A phenylalanine on one of the target's helices marks this site, with a leucine and a tryptophan along the same helix and many acidic side chains nearby. The target is a polymerase nucleotidyl transferase domain-containing protein from the Parcubacteria group, and the binder is a 68-residue helical minibinder. All structures and binding changes here are computed, not measured.

The target sequence: MSQLSKQDKNALDEFKKKLADSSKYDLPNLILFGSKARGNARKNSDLDLLIIFKKLTPQKRWLVSDLATEIFLEREIDISPHVYSKKEYEDFLKLQTPFTLSIKKEGITV

The starting binder: MRRYSARLRELLRAGRYMFKRFGLEPSEEEIDMLVEIYEEAERRTPSRRIRSEFLRSVKEYLERKAAQ

The two are predicted to dock like this:
């Protein structure tokens, strides 16, 4: 159901590789959500990613931001990161808002 | 003493990263410009798209600066 171009897939692959290379002792789970996951993305829509680390530190937030910015500079693909610890994500899901329900229904592990 | 929001602080980090990738350090005036770019993006775009709008505007500035 996802609407990922070849350029989107290449950007995600590079982002995942660099993230794994830099965070090998706490590899995050990545979940695509938003219009690209639903299949109704407009041209130039962001790649909305939930990024879930077992434990979160300021350094991991900085790493994610720097890598997303680098991908934008290299490939002109907009990765919009949404970073959580595992505990924060589990607490977030308990709220059962329309948004969290859409993540459960339409989110794609990537 | 002025306190930047968490969102603005994160985007200023991204802006500084972009300057560094162009081989530059932003001046104080350029930091003020980054804040203005963020504020304009905040007015113009839905909350989830502010980052991409900010990055695009900063990139355009840096490309013009490099062309001088």

The binder's first and third helices flank that phenylalanine, F72, while the loop before its third helix approaches the target's D46. Each design is compared with the parent sequence, the best so far.

Is R21W affinity-enhancing, affinity-reducing or neutral? It is predicted to be neutral, so the parent stays. On the binder's first helix, R21 forms a salt bridge with the target's E70 and lies against L73. Tryptophan gives up the bridge but covers L73 and E74, and binder Y17 also reaches L73. Extra packing may offset the lost charge pair.

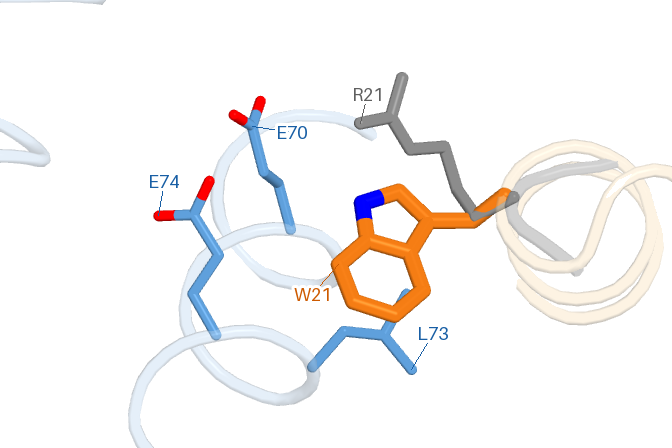
R21W beside target E70, L73 and E74, with the old side chain gray, the new one orange and target residues blue. These views use one predicted model apiece and draw its polar contacts as dashes; the description keeps to bonds found in a majority of the models.

Should we worry about R48D with S52G? No, predicted binding improves, and both are carried forward. In the binder's loop, R48 pairs with the target's own D48. The new aspartate instead hydrogen-bonds to target S35 and S45, pairs with R42 and bonds backbone to backbone with D46. On the third helix, S52 contacts target D46 and D78, whereas glycine bonds to both through its backbone. Binder R51 also takes over the D78 salt bridge from R56. Smaller residues may allow a closer fit, though neither substitution can be credited alone.

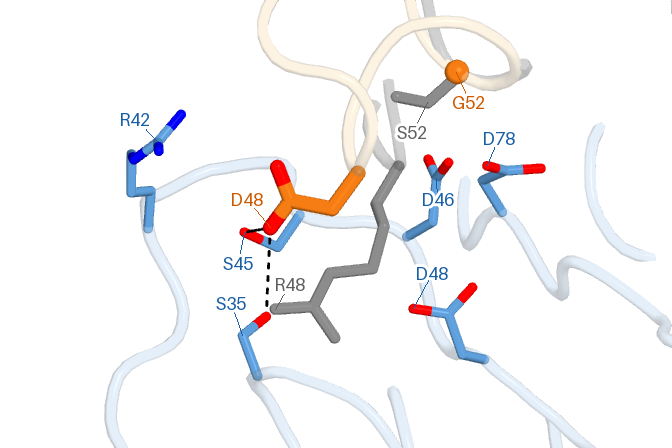
R48D and S52G near target S35, R42, S45, D46, D48 and D78, with the old binder laid onto the new pose.

Does A14Q hurt binding? Yes, in the prediction, and it is dropped. The first-helix alanine only grazes the target's T69. Glutamine hydrogen-bonds to it, but binder R51 loses its links to target D78 and the I79 backbone, which probably costs more than the new bond repays.

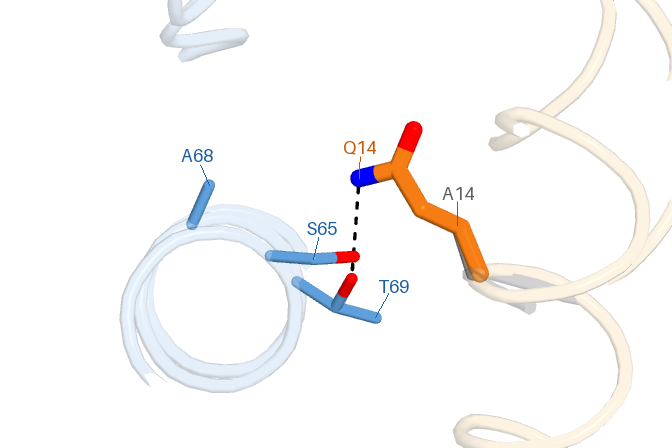
A14Q beside target S65, A68 and T69.

How does R51M with R56W fare against the parent sequence? It is predicted to fare far worse, with no reliable bound structure. On the third helix, R51 lies along target D78 and S80, pairing with D78 and bonding to the I79 backbone, while R56 rests on F72. Methionine cannot supply those polar bonds, but the bulky tryptophan could also be responsible.

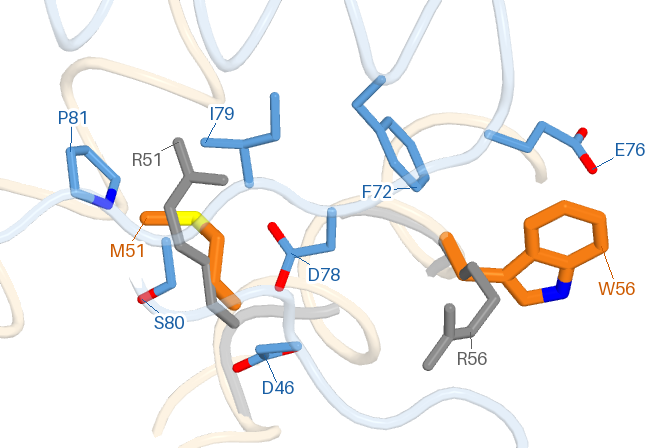
R51M and R56W laid onto the earlier design's pose, near target F72, D78, I79 and S80.

How is binding affected by R21S? Very negatively, according to the model, which finds no convincing placement for the binder. Serine is too short to replace arginine's contacts with target E70 and L73. Since tryptophan is tolerated here, size and reach seem to matter more than charge.

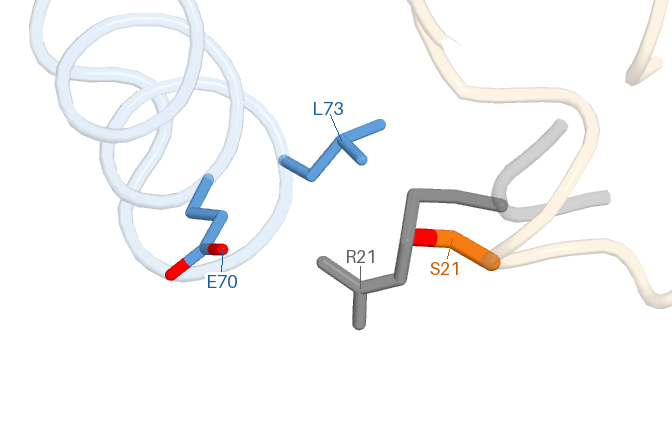
R21S near target E70 and L73.

Does D48N with L55R raise affinity, lower it or leave it alone? It lowers predicted affinity sharply. Asparagine loses the binder loop's bonds to target S35, R42 and S45 and only brushes D46. On the third helix, R55 keeps leucine's contact with target F72 but takes over D78 and the I79 backbone from binder R51. Either disruption could explain the loss.

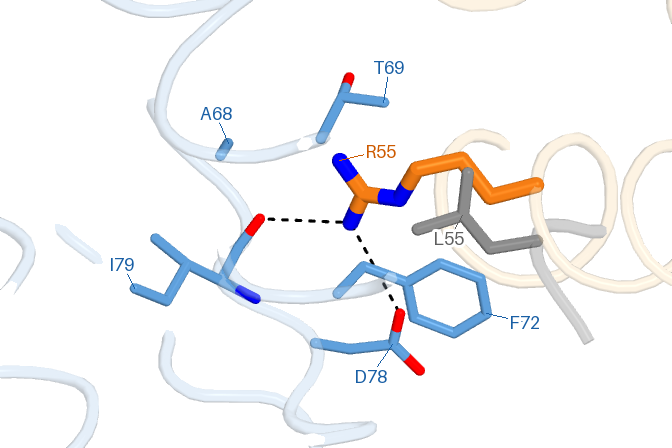
L55R among target T69, F72, D78 and I79.

Is R13Y cause for concern? No, it should enhance binding, the model says, and it joins the parent sequence. On the first helix, arginine rests on target W62 and forms a salt bridge with D66. Tyrosine spreads across W62, S65 and D66 and hydrogen-bonds to D66. A flat ring with a polar tip seems to suit this mixed surface.

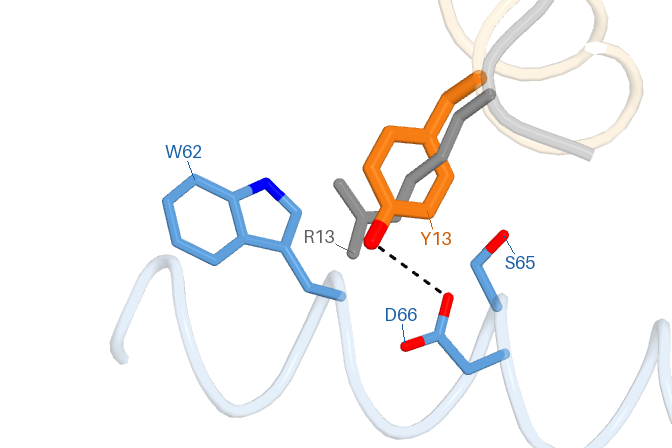
R13Y against target W62, S65 and D66.

Does R49Y weaken binding? Yes, predicted binding falls, and the parent stays. The binder's loop arginine lies on target N44 and S45, close to the like charge of R42. Tyrosine removes that repulsion, packs against R42 and bonds to its backbone. However, binder D48 loses its bond to target S45 and nears the target's negative D48, suggesting that the ring unsettles the loop.

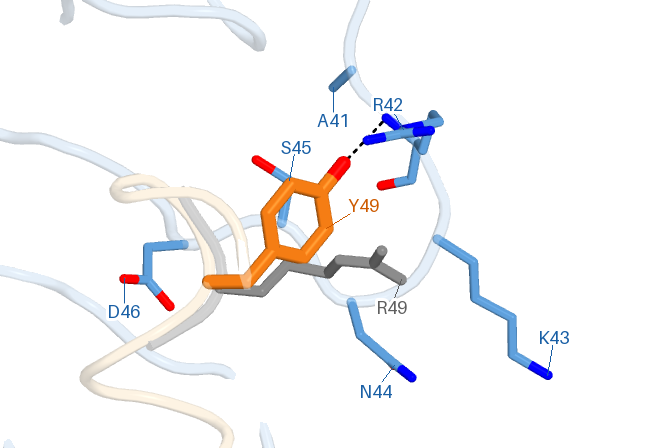
R49Y beside target R42, N44 and S45.

How do L55I and R56L fare together? Far worse than the parent, as modelled. Both third-helix positions still touch target F72, and isoleucine adds T69. Yet binder Y13 loses target S65 and D66, and binder D48 approaches the negative target D46. Isoleucine's branching near the backbone may shift the binder, though this pair cannot establish that.

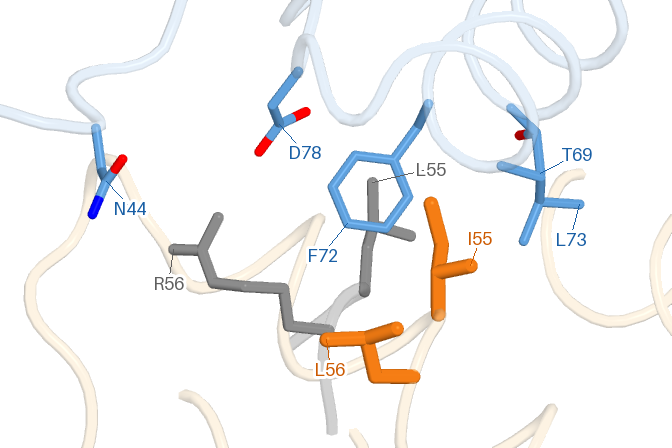
L55I and R56L near target T69, F72 and L73.

What happens to binding with R49Y and R56E? It is predicted to fall steeply. Tyrosine again bonds to the target's R42 backbone while binder D48 loses target S45. Glutamate hardly reaches target F72, binder G52 loses its bond to target D46, and binder K59 leaves target L73. The loss exceeds that of R49Y alone, perhaps because a short acid suits neither F72 nor its acidic surroundings.

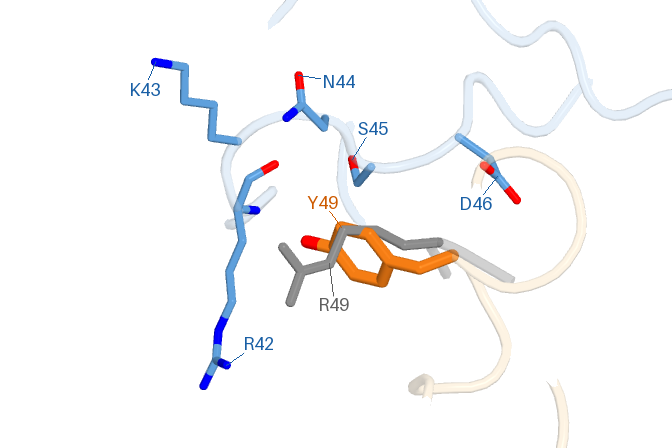
R49Y near target R42, N44, S45 and D46.

Where do Y17V and R51Q fall: enhancing, reducing or neutral? They strongly reduce computed affinity. On the first helix, Y17 covers target D66, T69 and E70, bonding to E70. Valine loses E70 and moves toward W62 and S65, while binder Y13 loses S65 and D66. Q51 keeps the bond to the target's I79 backbone and gains D46, but gives up D78. New contacts elsewhere apparently cannot compensate, and the substitutions' shares are unknown.

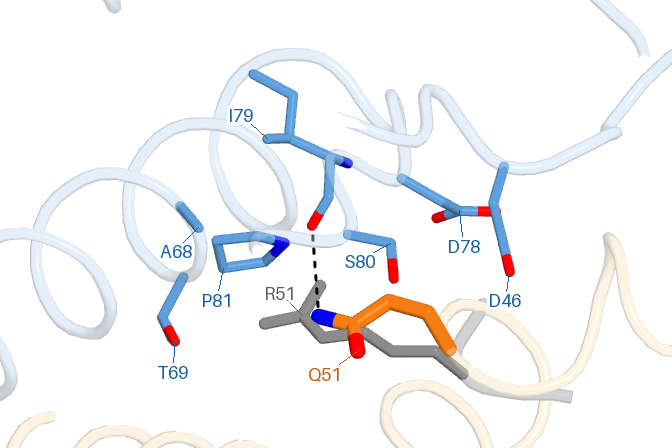
R51Q near target D46, D78, I79 and S80.

Should the combination of R7K, R21Q and R51S worry us? Yes, binding is predicted to worsen greatly. On the first helix, lysine turns arginine's faint contact with target S80 into a hydrogen bond. Q21 keeps target L73 but loses E70, and binder Y17 loses its E70 bond too. S51 bonds to target D46 and S80 in place of D78 and I79. The lost salt bridges are a plausible cost, but no substitution is isolated.

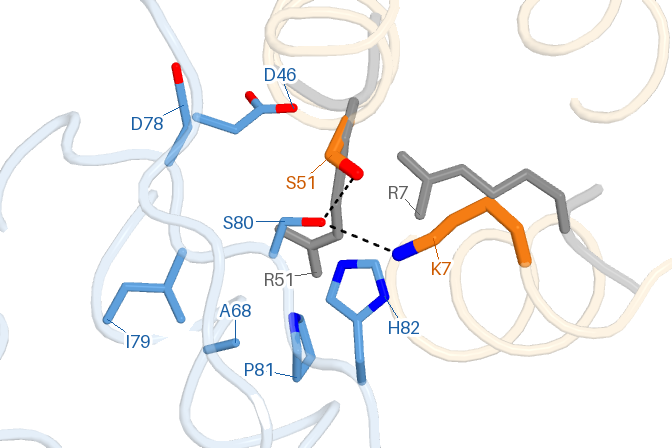
R51S and R7K near target D46, D78, I79 and S80.

Do R49V and R56I harm binding? Yes, severely in the model. Valine keeps only target N44, isoleucine stays on F72 as arginine did, and binder D48 picks up a salt bridge with target R42. These contacts do not explain so large a loss.

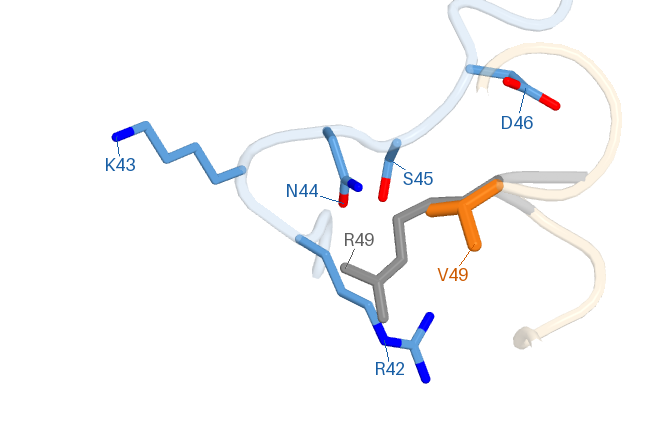
R49V near target R42, N44 and S45.

How does D48E with L55D compare with the parent sequence? It is expected to fare much worse. The longer glutamate keeps target S45 and the D46 backbone but misses S35. D55 puts a charge against target F72 where leucine offered a nonpolar surface, and binder R51 leaves target D78 and I79. Both look like poorer fits, though their effects cannot be separated.

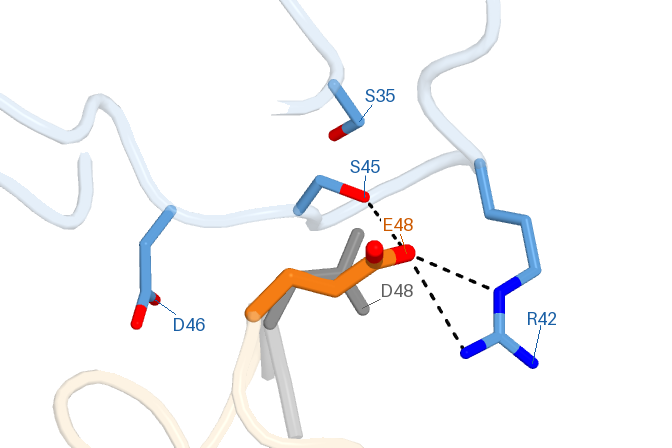
D48E among target S35, R42, S45 and D46.

How is binding affected by R49E, R56L and E60R? Positively, in the prediction, and all three are carried forward. E49 touches target N44 without arginine's repulsion from R42, L56 rests on F72, and position 60 on the third helix makes no lasting contact before or after. Binder D48 adds packing on target S45 and K59 bonds to the target's L73 backbone, although binder E63 nears the like-charged target E76. Charge relief may help, but the credit belongs to the set. Leucine's acceptability at 56 also casts suspicion on the earlier L55I.

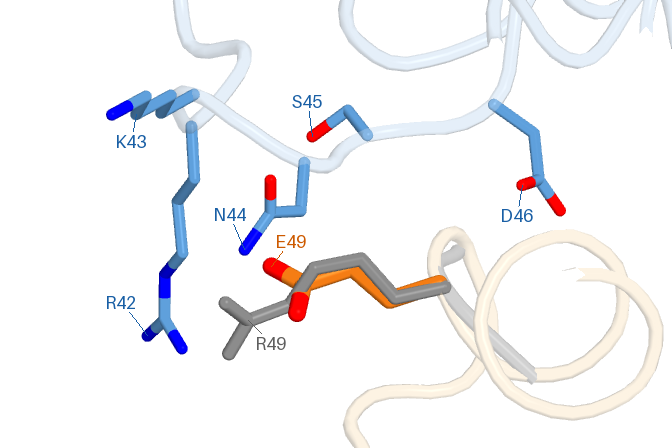
R49E near target R42, N44 and S45.

Is M18Y enhancing, reducing or neutral for affinity? Strongly reducing, by prediction. On the first helix, methionine fits against target T69, F72 and L73. Tyrosine loses T69, and binder K59 loses F72. A rigid ring probably fits this spot less well than a flexible chain.

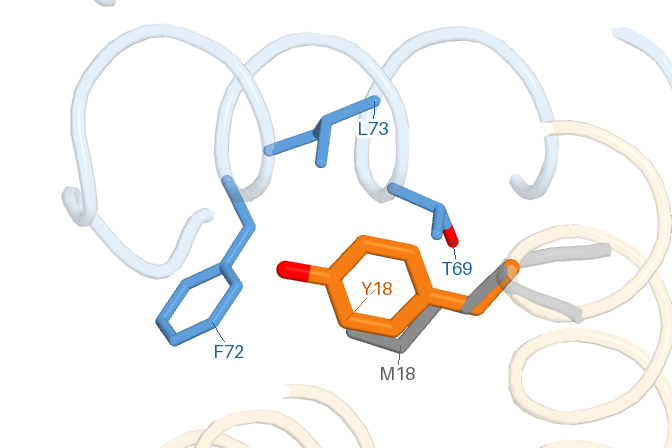
M18Y against target T69, F72 and L73.

Is there reason to worry about E49Y? Yes, modelled binding weakens, and glutamate stays. Beyond target N44, tyrosine reaches R42 and S45, but binder D48 again loses its hold on S45. The repetition suggests that tyrosine gains its contacts at its neighbour's expense.

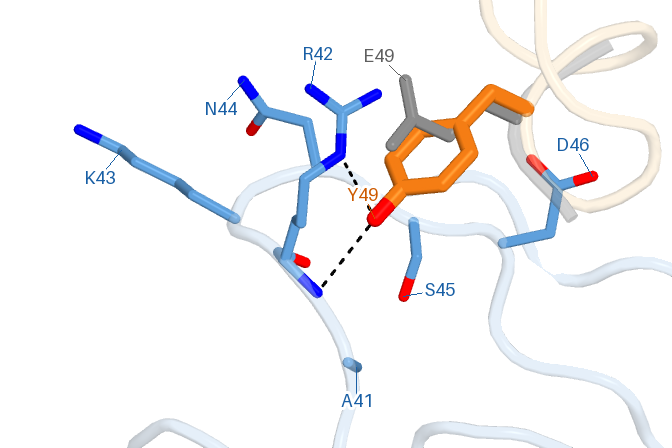
E49Y beside target R42, N44 and S45.

Do Y13W and I50K hurt binding? No, predicted binding is essentially unchanged, and the parent is retained. Tryptophan keeps target W62 and the bond to D66, though it covers less of the patch. Position 50 on the third helix only skims target D46 with either side chain, so it probably has little influence.

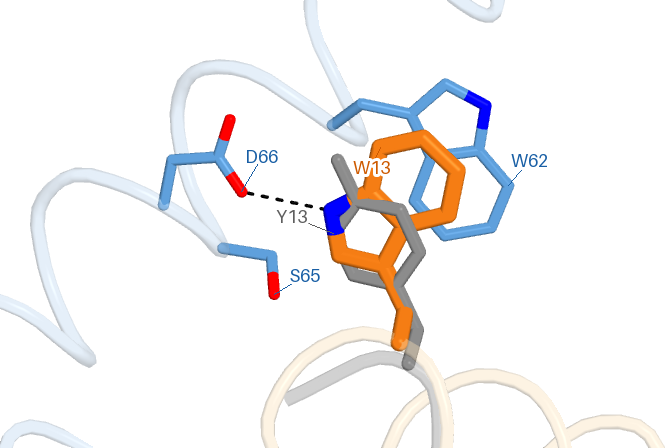
Y13W against target W62, S65 and D66.

The best design carries R13Y, R48D, R49E, S52G, R56L and E60R. It has a confidently modelled interface and is predicted to bind far better than the start.

Its sequence: MRRYSARLRELLYAGRYMFKRFGLEPSEEEIDMLVEIYEEAERRTPSDEIRGEFLLSVKRYLERKAAQ

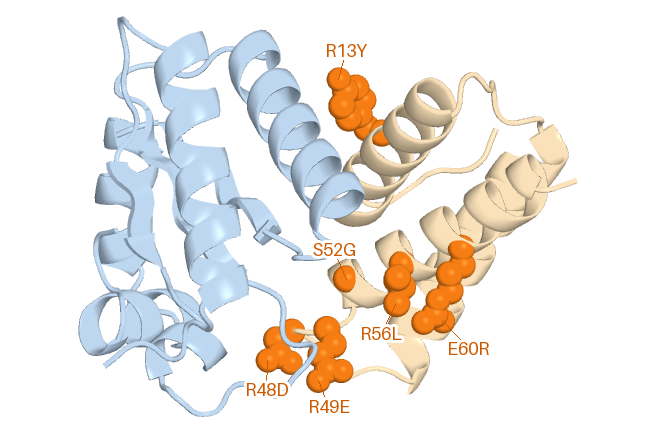
The whole final complex, with the target pale blue, the binder pale orange and side chains that differ from the start as orange spheres.

Along the target's helix, the predictions favor an aromatic hydrogen-bond donor at binder position 13 for W62 and D66, Y17 reaching E70, and a large side chain at 21 over L73. Target F72 is best served by flexible, nonpolar packing from binder M18, L55 and L56, with K59 extending to target E76. At the target's loop and strand, they favor binder D48 bonded to S35 and S45, glycine at 52 beside D46, and R51 holding D78 and the I79 backbone.

They argue against glutamine at 14, tyrosine at 18 or 49, serine at 21 and, less certainly, acids facing F72. Above all, they discourage new contacts that dislodge binder D48 or R51.